Designing a minibinder against a Pseudomonas aeruginosa antirestriction protein

The target was an antirestriction protein from Pseudomonas aeruginosa, possibly one domain of it.

Target sequence: MQSYTVIPNEEAIDRMVRFMGMQFINFDGNIYSTFRLLSGNAYDGGLWEFREYPNGAVVMVYPSQEMVTCTCHGLMKDVEMTLEALSLVANAFVLRGIQNAAVLHGDDADAERLHDLYHGVRDAVSGLMNFVITDQGISEPTELDLLKPRSPHPESQKFYDMLD

Starting 92-residue binder: MFDDDEDFMAAVLDLQEDVQEFLNRVQNADGDEDFEDIIDLIEKIEEKIEEIEDEEDSLSSEEARFRLYIVERLFDHLLEMFEEAMEEADER

Modelled complex:
Amino acid sequence: MQSYTVIPNEEAIDRMVRFMGMQFINFDGNIYSTFRLLSGNAYDGGLWEFREYPNGAVVMVYPSQEMVTCTCHGLMKDVEMTLEALSLVANAFVLRGIQNAAVLHGDDADAERLHDLYHGVRDAVSGLMNFVITDQGISEPTELDLLKPRSPHPESQKFYDMLD
Amino acid sequence: MFDDDEDFMAAVLDLQEDVQEFLNRVQNADGDEDFEDIIDLIEKIEEKIEEIEDEEDSLSSEEARFRLYIVERLFDHLLEMFEEAMEEADER
């Protein structure tokens, strides 16, 4: 069951810019190397897919069900994840990294936005909707928002373990 | 110009770095001298895009084409942002 819609490539870049502003340039500059570090040699290029969740979160996903062994530093052990789920981890890592850079450069508005986006992605992967991400900020979910179907990603626990 | 897919991908990655520099300069621009430097960078980026596009059909890496598309769309967004910044500066 899908808790997201796939964004056509011809619309996806504009949508990502609405999601994270021009910081998407830095996201694009970092997502591939971050995913390479996480996946090792299992990632050898290929196409990515853009997905939008009911809470307004948008992710750039490598839609492969290939299983890989990766290091979970928080648990001090290896775990097995699909490349798809690991690419969701990469989205969260890159958002956190860009947010940290924005803090260091004193870009407070960007840092606040990226903090909200990071938690929005975490909610989306978990099937949660604590807030809705809009083009201008965040809002409380409406009753219609809360009626949208949502389910946790099957690997959501591993996703959280990797982020710890 | 490019000998293989690896050279093509390297050119796309180099272009991506220039687009990141473009963003940095637009965000930090102060005065006419900075705008002139940004215009030089824009021209450099446009020349690189033209070179890459001349070779795109002969190099069939789907990943490189995907990443090029993203970078070109981002460049378009940055141009709009820069034009707005220049327009605001002229109004003062």

The target site combined hydrophobic helical residues (I13, V17, M22, F24, I25), the acidic D14 and D28, and a loop from Y43 to L47. The binder faced it with helices 1 and 3. All structures and outcomes here were computed by a prediction model, not measured. Each round changed the baseline, the best binder up to that point.

1. Helix 1 took Q to E at position 16, V to F at 19 and Q to L at 27. Q16 had hydrogen-bonded to target D28, V19 had rested on target I25, and Q27 had no partner. The variant scored far below the baseline. E16 sat near D28, suggesting charge repulsion, and F19 only grazed I25.

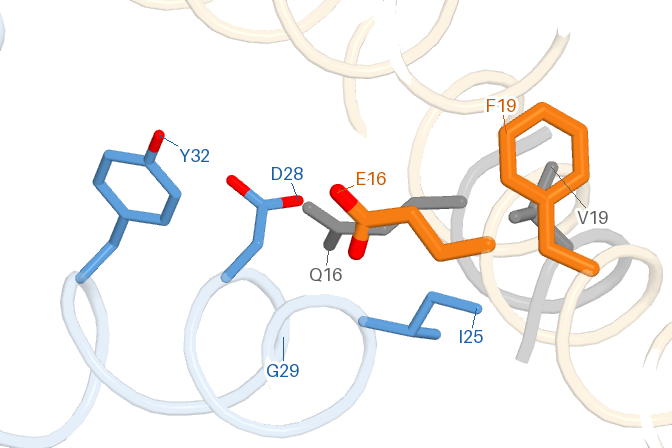
Q to E at 16 and V to F at 19, with old side chains gray, new ones orange and target I25, D28, G29 and Y32 blue. Dashes in these pictures mark polar contacts in a single prediction; some don't hold up in repeat predictions, and the text doesn't count them.

2. The only change was Q to D at position 16, replacing the amide bonded to target D28. It was predicted to weaken binding. The hydrogen bonds gave way to neighboring negative charges, so both acids tried here probably met the same repulsion.

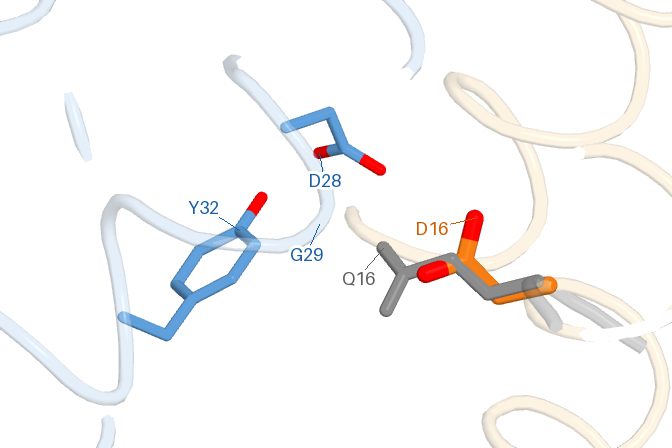
Q to D at 16, with target D28, G29 and Y32.

3. This round combined F to I at position 8, E to D at 55, E to L at 63 and Y to A at 69. Only E63, at the target's Y43 loop, and Y69, against target E10 and I13, had made steady contact. The variant scored level with the baseline and was set aside. L63 reached only target G45 and A69 reached nothing, suggesting the lost contacts were dispensable.

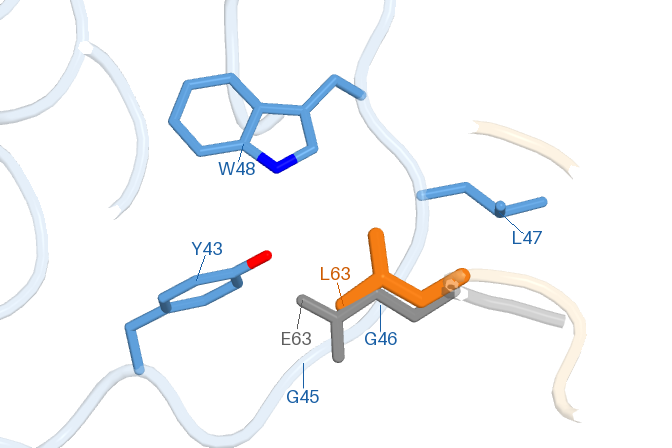
E to L at 63, with target Y43, G45, G46 and L47.

4. Helix 3 took I to T at position 70, which had touched target I13, F24 and D28. The change was predicted to strengthen binding and entered the baseline. T70 kept I13 and D28, while binder F66 shifted toward I13 and away from target L47, W48 and M60. A smaller, more polar residue may suit the spot beside D28, though the contacts did not clearly explain the gain.

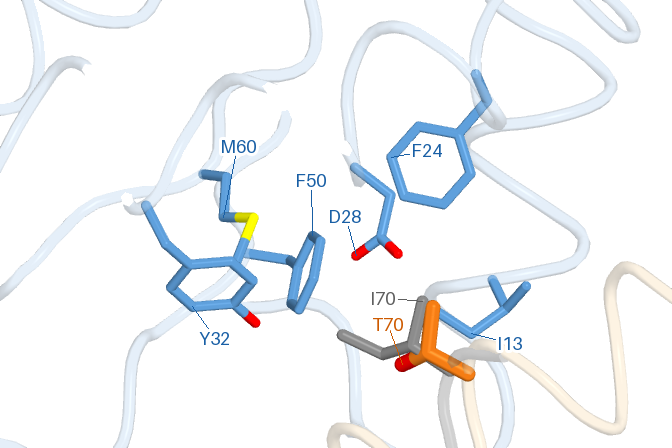
I to T at 70, with target I13, F24 and D28.

5. The changes were F to M at position 22, Q to M at 27 and H to Y at 77. Only H77 had engaged the target, bonding to D14 and lying against V17 and M22. The variant scored above the baseline and replaced it. Y77 kept the same partners, and M27 brushed target D107. Tyrosine's larger ring and hydroxyl plausibly suit this mixed patch, but no single change could be credited.

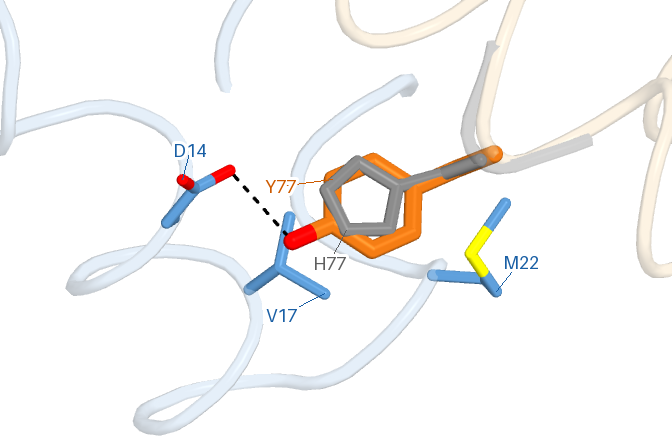
H to Y at 77, with target D14, V17 and M22.

6. Next came Q to E at position 20, L to I at 23, E to A at 62 and F to G at 66. Q20 had bonded to target N26 and, like L23, touched target I25; E62 had met target L47, and F66 target N9, I13 and F50. Predicted binding weakened sharply, and the model could not place the binder reliably. Losing the F66 ring was one plausible cause.

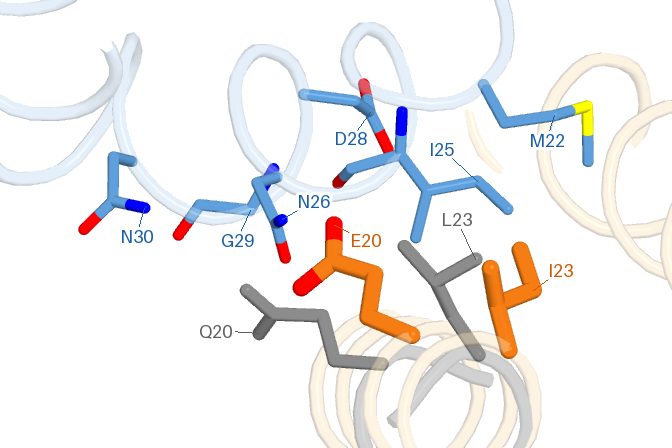
Q to E at 20 and L to I at 23, laid onto the earlier pose, with target M22, I25 and N26.

7. L to I at position 23, against target I25, was tried alone. It scored below the baseline. I23 still reached I25, but binder Q16 and V19 lost their contacts with it, and Q20 its bond to target N26. Branching nearer the backbone may have nudged helix 1 out of place.

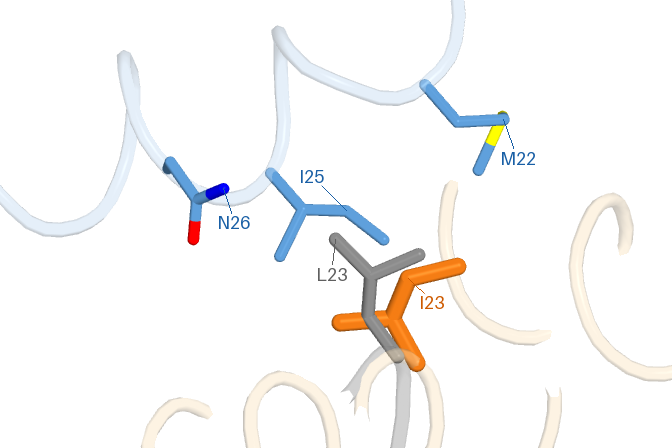
L to I at 23, with target M22, I25 and N26.

8. Helix 3 received R to Y at position 67, T to E at 70, L to I at 78 and M to A at 81. On the target, R67 had touched Y32, T70 I13, and L78 M22 and I25, while M81 had skimmed M22. The variant fell far below the baseline, with no dependable binding arrangement. An acid near target D28 and reduced hydrophobic coverage could both have contributed.

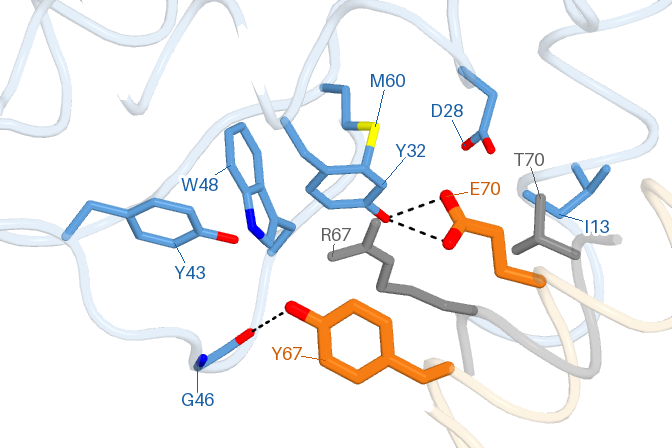
T to E at 70 and R to Y at 67, with target I13, D28, Y32 and Y43.

9. R to K at position 73 replaced a residue that lay along target I13 and formed a salt bridge with target D14. Predicted binding was essentially unchanged, and the baseline stayed. K73 kept both interactions, as might be expected of another long, positive side chain.

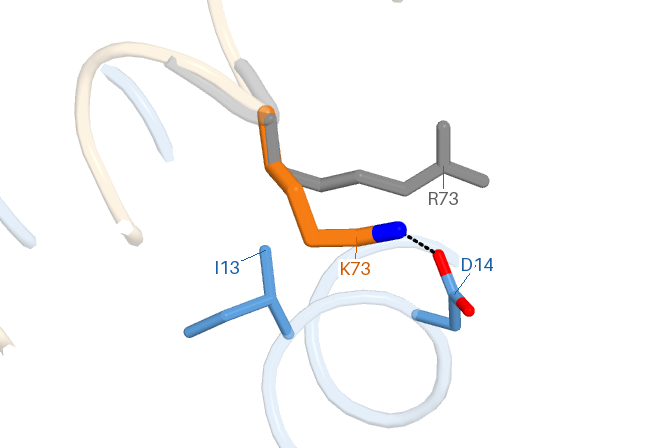
R to K at 73, with target I13 and D14.

10. The round brought Q to E at position 16, F to L at 66, T to G at 70 and Y to V at 77. Q16 had bonded to the backbone of target I25, F66 and T70 had flanked target I13, and Y77 had spanned target D14, V17 and M22. Binding was predicted to weaken greatly, and the binder's placement became uncertain. Shrinking the helix 3 side chains probably compounded the acid at 16.

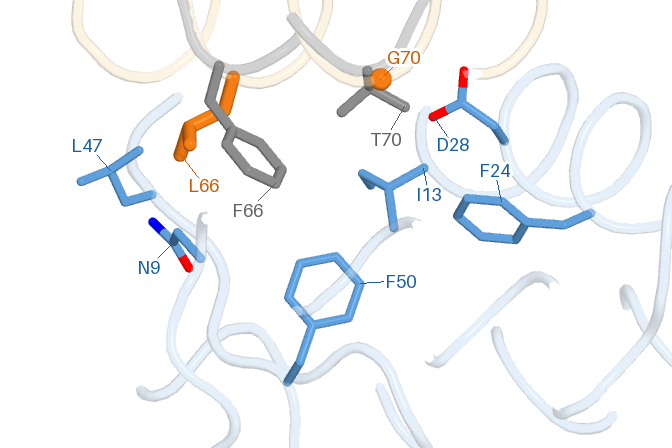
F to L at 66 and T to G at 70, laid onto the earlier pose, with target N9, I13, F24 and F50.

11. E to D at position 63 shortened a side chain bonded to target Y43 and the backbone of target G46. The variant matched the baseline and was not kept. D63 retained the G46 bond while binder R67 took up bonding to Y43, perhaps compensating.

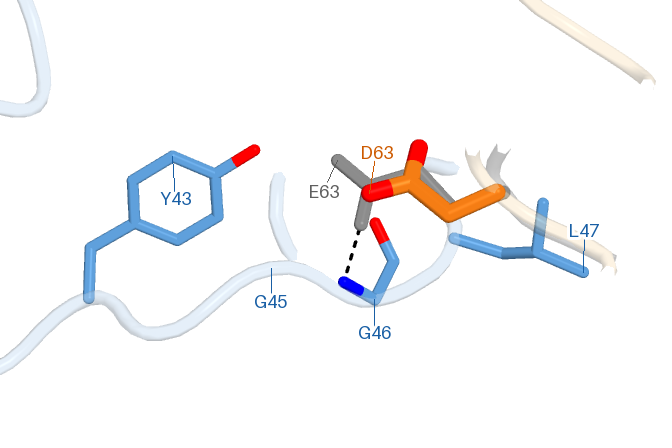
E to D at 63, with target Y43, G45, G46 and L47.

12. E to D at position 63 was joined by V to L at 19, Y to F at 69 and Y to K at 77. On the target, E63 had held the loop, V19 I25, Y69 E10 and I13, and Y77 D14, V17 and M22. The set scored far below the baseline. K77 formed a salt bridge with D14 but lost V17, and binder Q16, L19 and Q20 lost their hold around I25. The new charge pair apparently could not offset these losses.

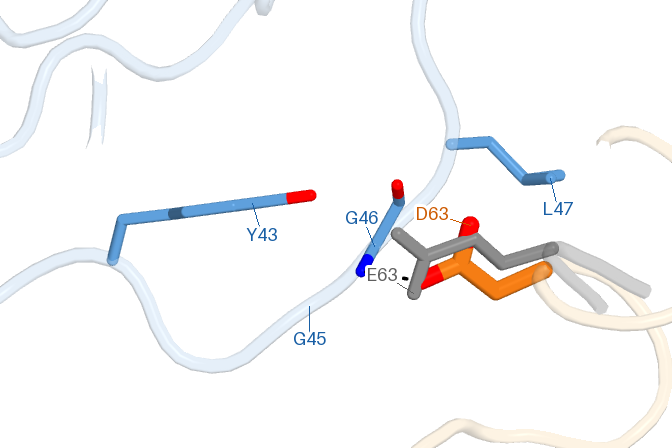
E to D at 63, with target Y43, G45, G46 and L47.

13. The changes were E to M at position 62, E to S at 63, R to E at 67 and V to S at 71. These residues had touched target L47, the Y43 loop, Y32 and, faintly, D28, respectively. A large weakening of binding was predicted, and no trustworthy complex emerged. Reversing the charge at 67 on this acidic target was a suspect, but was never isolated.

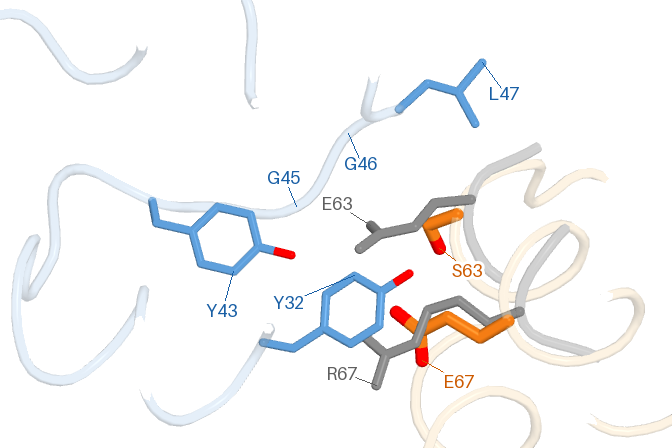
E to S at 63 and R to E at 67, laid onto the earlier pose, with target Y32, Y43 and G46.

14. E to Q at position 46, away from the interface, accompanied E to D at 63, beside the target loop, and R to K at 73, paired with target D14. The result was on a par with the baseline, which remained. D63 kept target G46 and K73 kept the salt bridge, consistent with their separate tests.

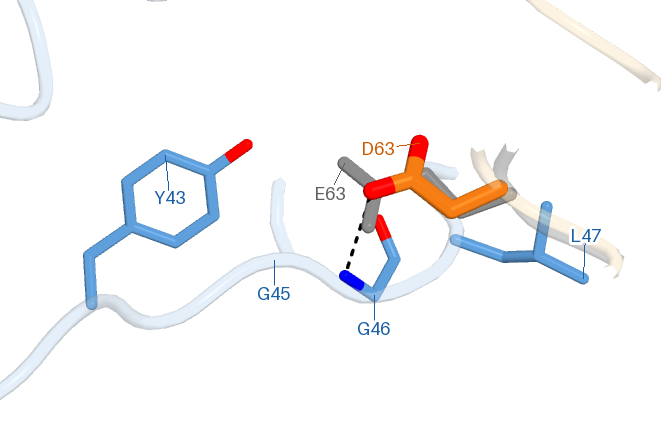
E to D at 63, with target Y43, G45, G46 and L47.

15. Helix 3 took E to K at position 63, F to L at 66, T to W at 70 and L to G at 74. E63 had held the target loop, F66 and T70 had met target I13, and L74 had covered target I13, F24, I25 and D28. The variant scored far below the baseline. W70 reached target N9, I13 and F50, L66 moved to the loop, and G74 scarcely touched anything. Added bulk at 70 and a gap at 74 probably displaced the binder.

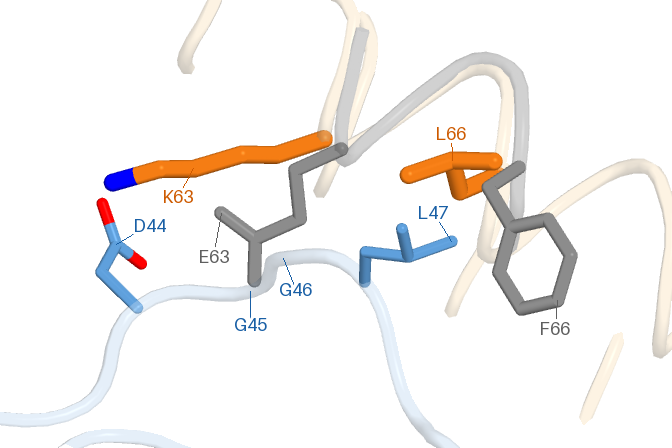
E to K at 63 and F to L at 66, with the old binder laid onto the new pose and target D44, G45, G46 and L47.

16. This round made V to L at position 19, L to I at 59, R to K at 73 and M to F at 81. V19 had touched target I25, L59 nothing, R73 target I13 and D14, and M81 the edge of target M22. The set was predicted to strengthen binding and became the baseline. F81 settled against M22, K73 kept its partners, and L19 only brushed I25. Fuller coverage of M22 was a plausible explanation, though untested alone.

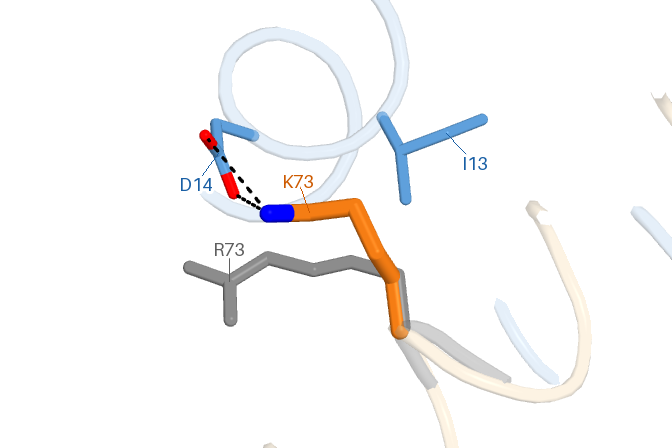
R to K at 73, with target I13 and D14.

17. E to R at position 91 reversed a charge that had no target partner. Predicted binding held steady, and the change was not adopted. R91 was likewise out of reach of the target, which likely explained the result.

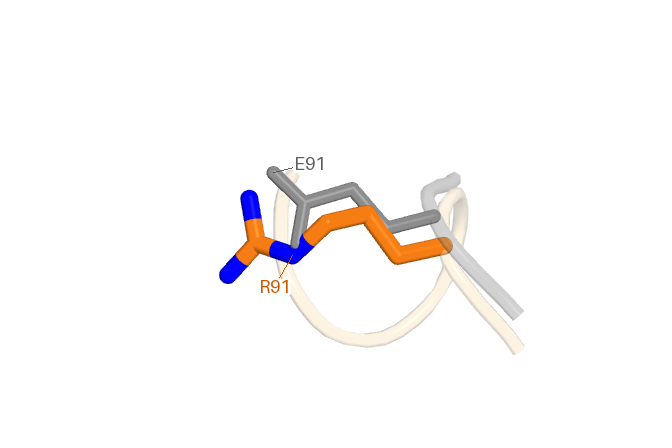
E to R at 91, with no target residue close enough to draw.

18. The changes were L to F at position 19, E to F at 62, E to D at 63 and Y to Q at 69. L19 had grazed target I25, E62 and E63 had met the target loop, and Y69 had bonded to the backbone of target E10. The variant scored below the baseline. F19 and F62 lay against target I25 and L47, Q69 lost contact, and binder Q16 switched its backbone bond from target I25 to D28. The contacts did not single out a cause.

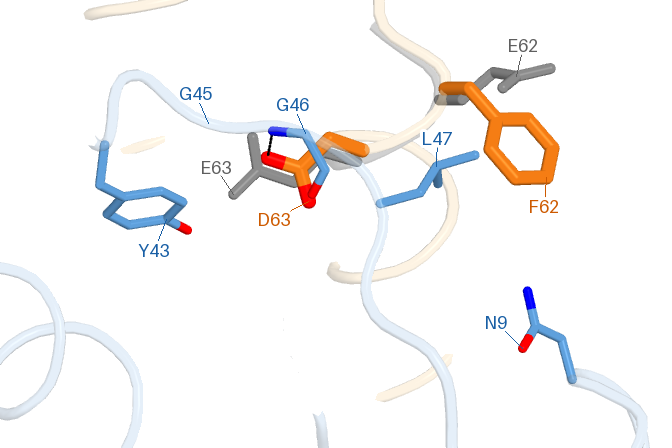
E to D at 63 and E to F at 62, with target N9, Y43, G46 and L47.

The best design came from round 16 and carried the changes of rounds 4, 5 and 16. It scored far above the start, with a confidently predicted interface.

Final sequence: MFDDDEDFMAAVLDLQEDLQEMLNRVMNADGDEDFEDIIDLIEKIEEKIEEIEDEEDSISSEEARFRLYTVEKLFDYLLEFFEEAMEEADER

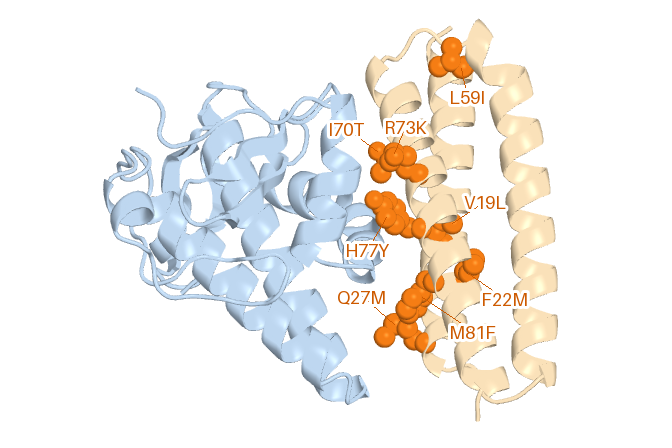
The final complex, with the target pale blue, the binder pale orange and side chains that differ from the start as orange spheres.

The predictions favored a binder that covered the target's hydrophobic strip with F66, L74, L78 and F81 from helix 3 and L23 from helix 1. They preferred threonine to isoleucine at binder position 70 and a neutral amide at 16, beside target D28. Target D14 was well served by arginine or lysine at 73 together with tyrosine at 77, whose ring also covered target V17 and M22. Binder positions 63, 69 and 91 appeared more tolerant. The clearest things to avoid were an acid at 16 and isoleucine at 23. Shrinking 66, 74 or 77, replacing R67, or placing an acid, glycine or tryptophan at 70 also looked unfavorable, although those changes were seen only in combinations.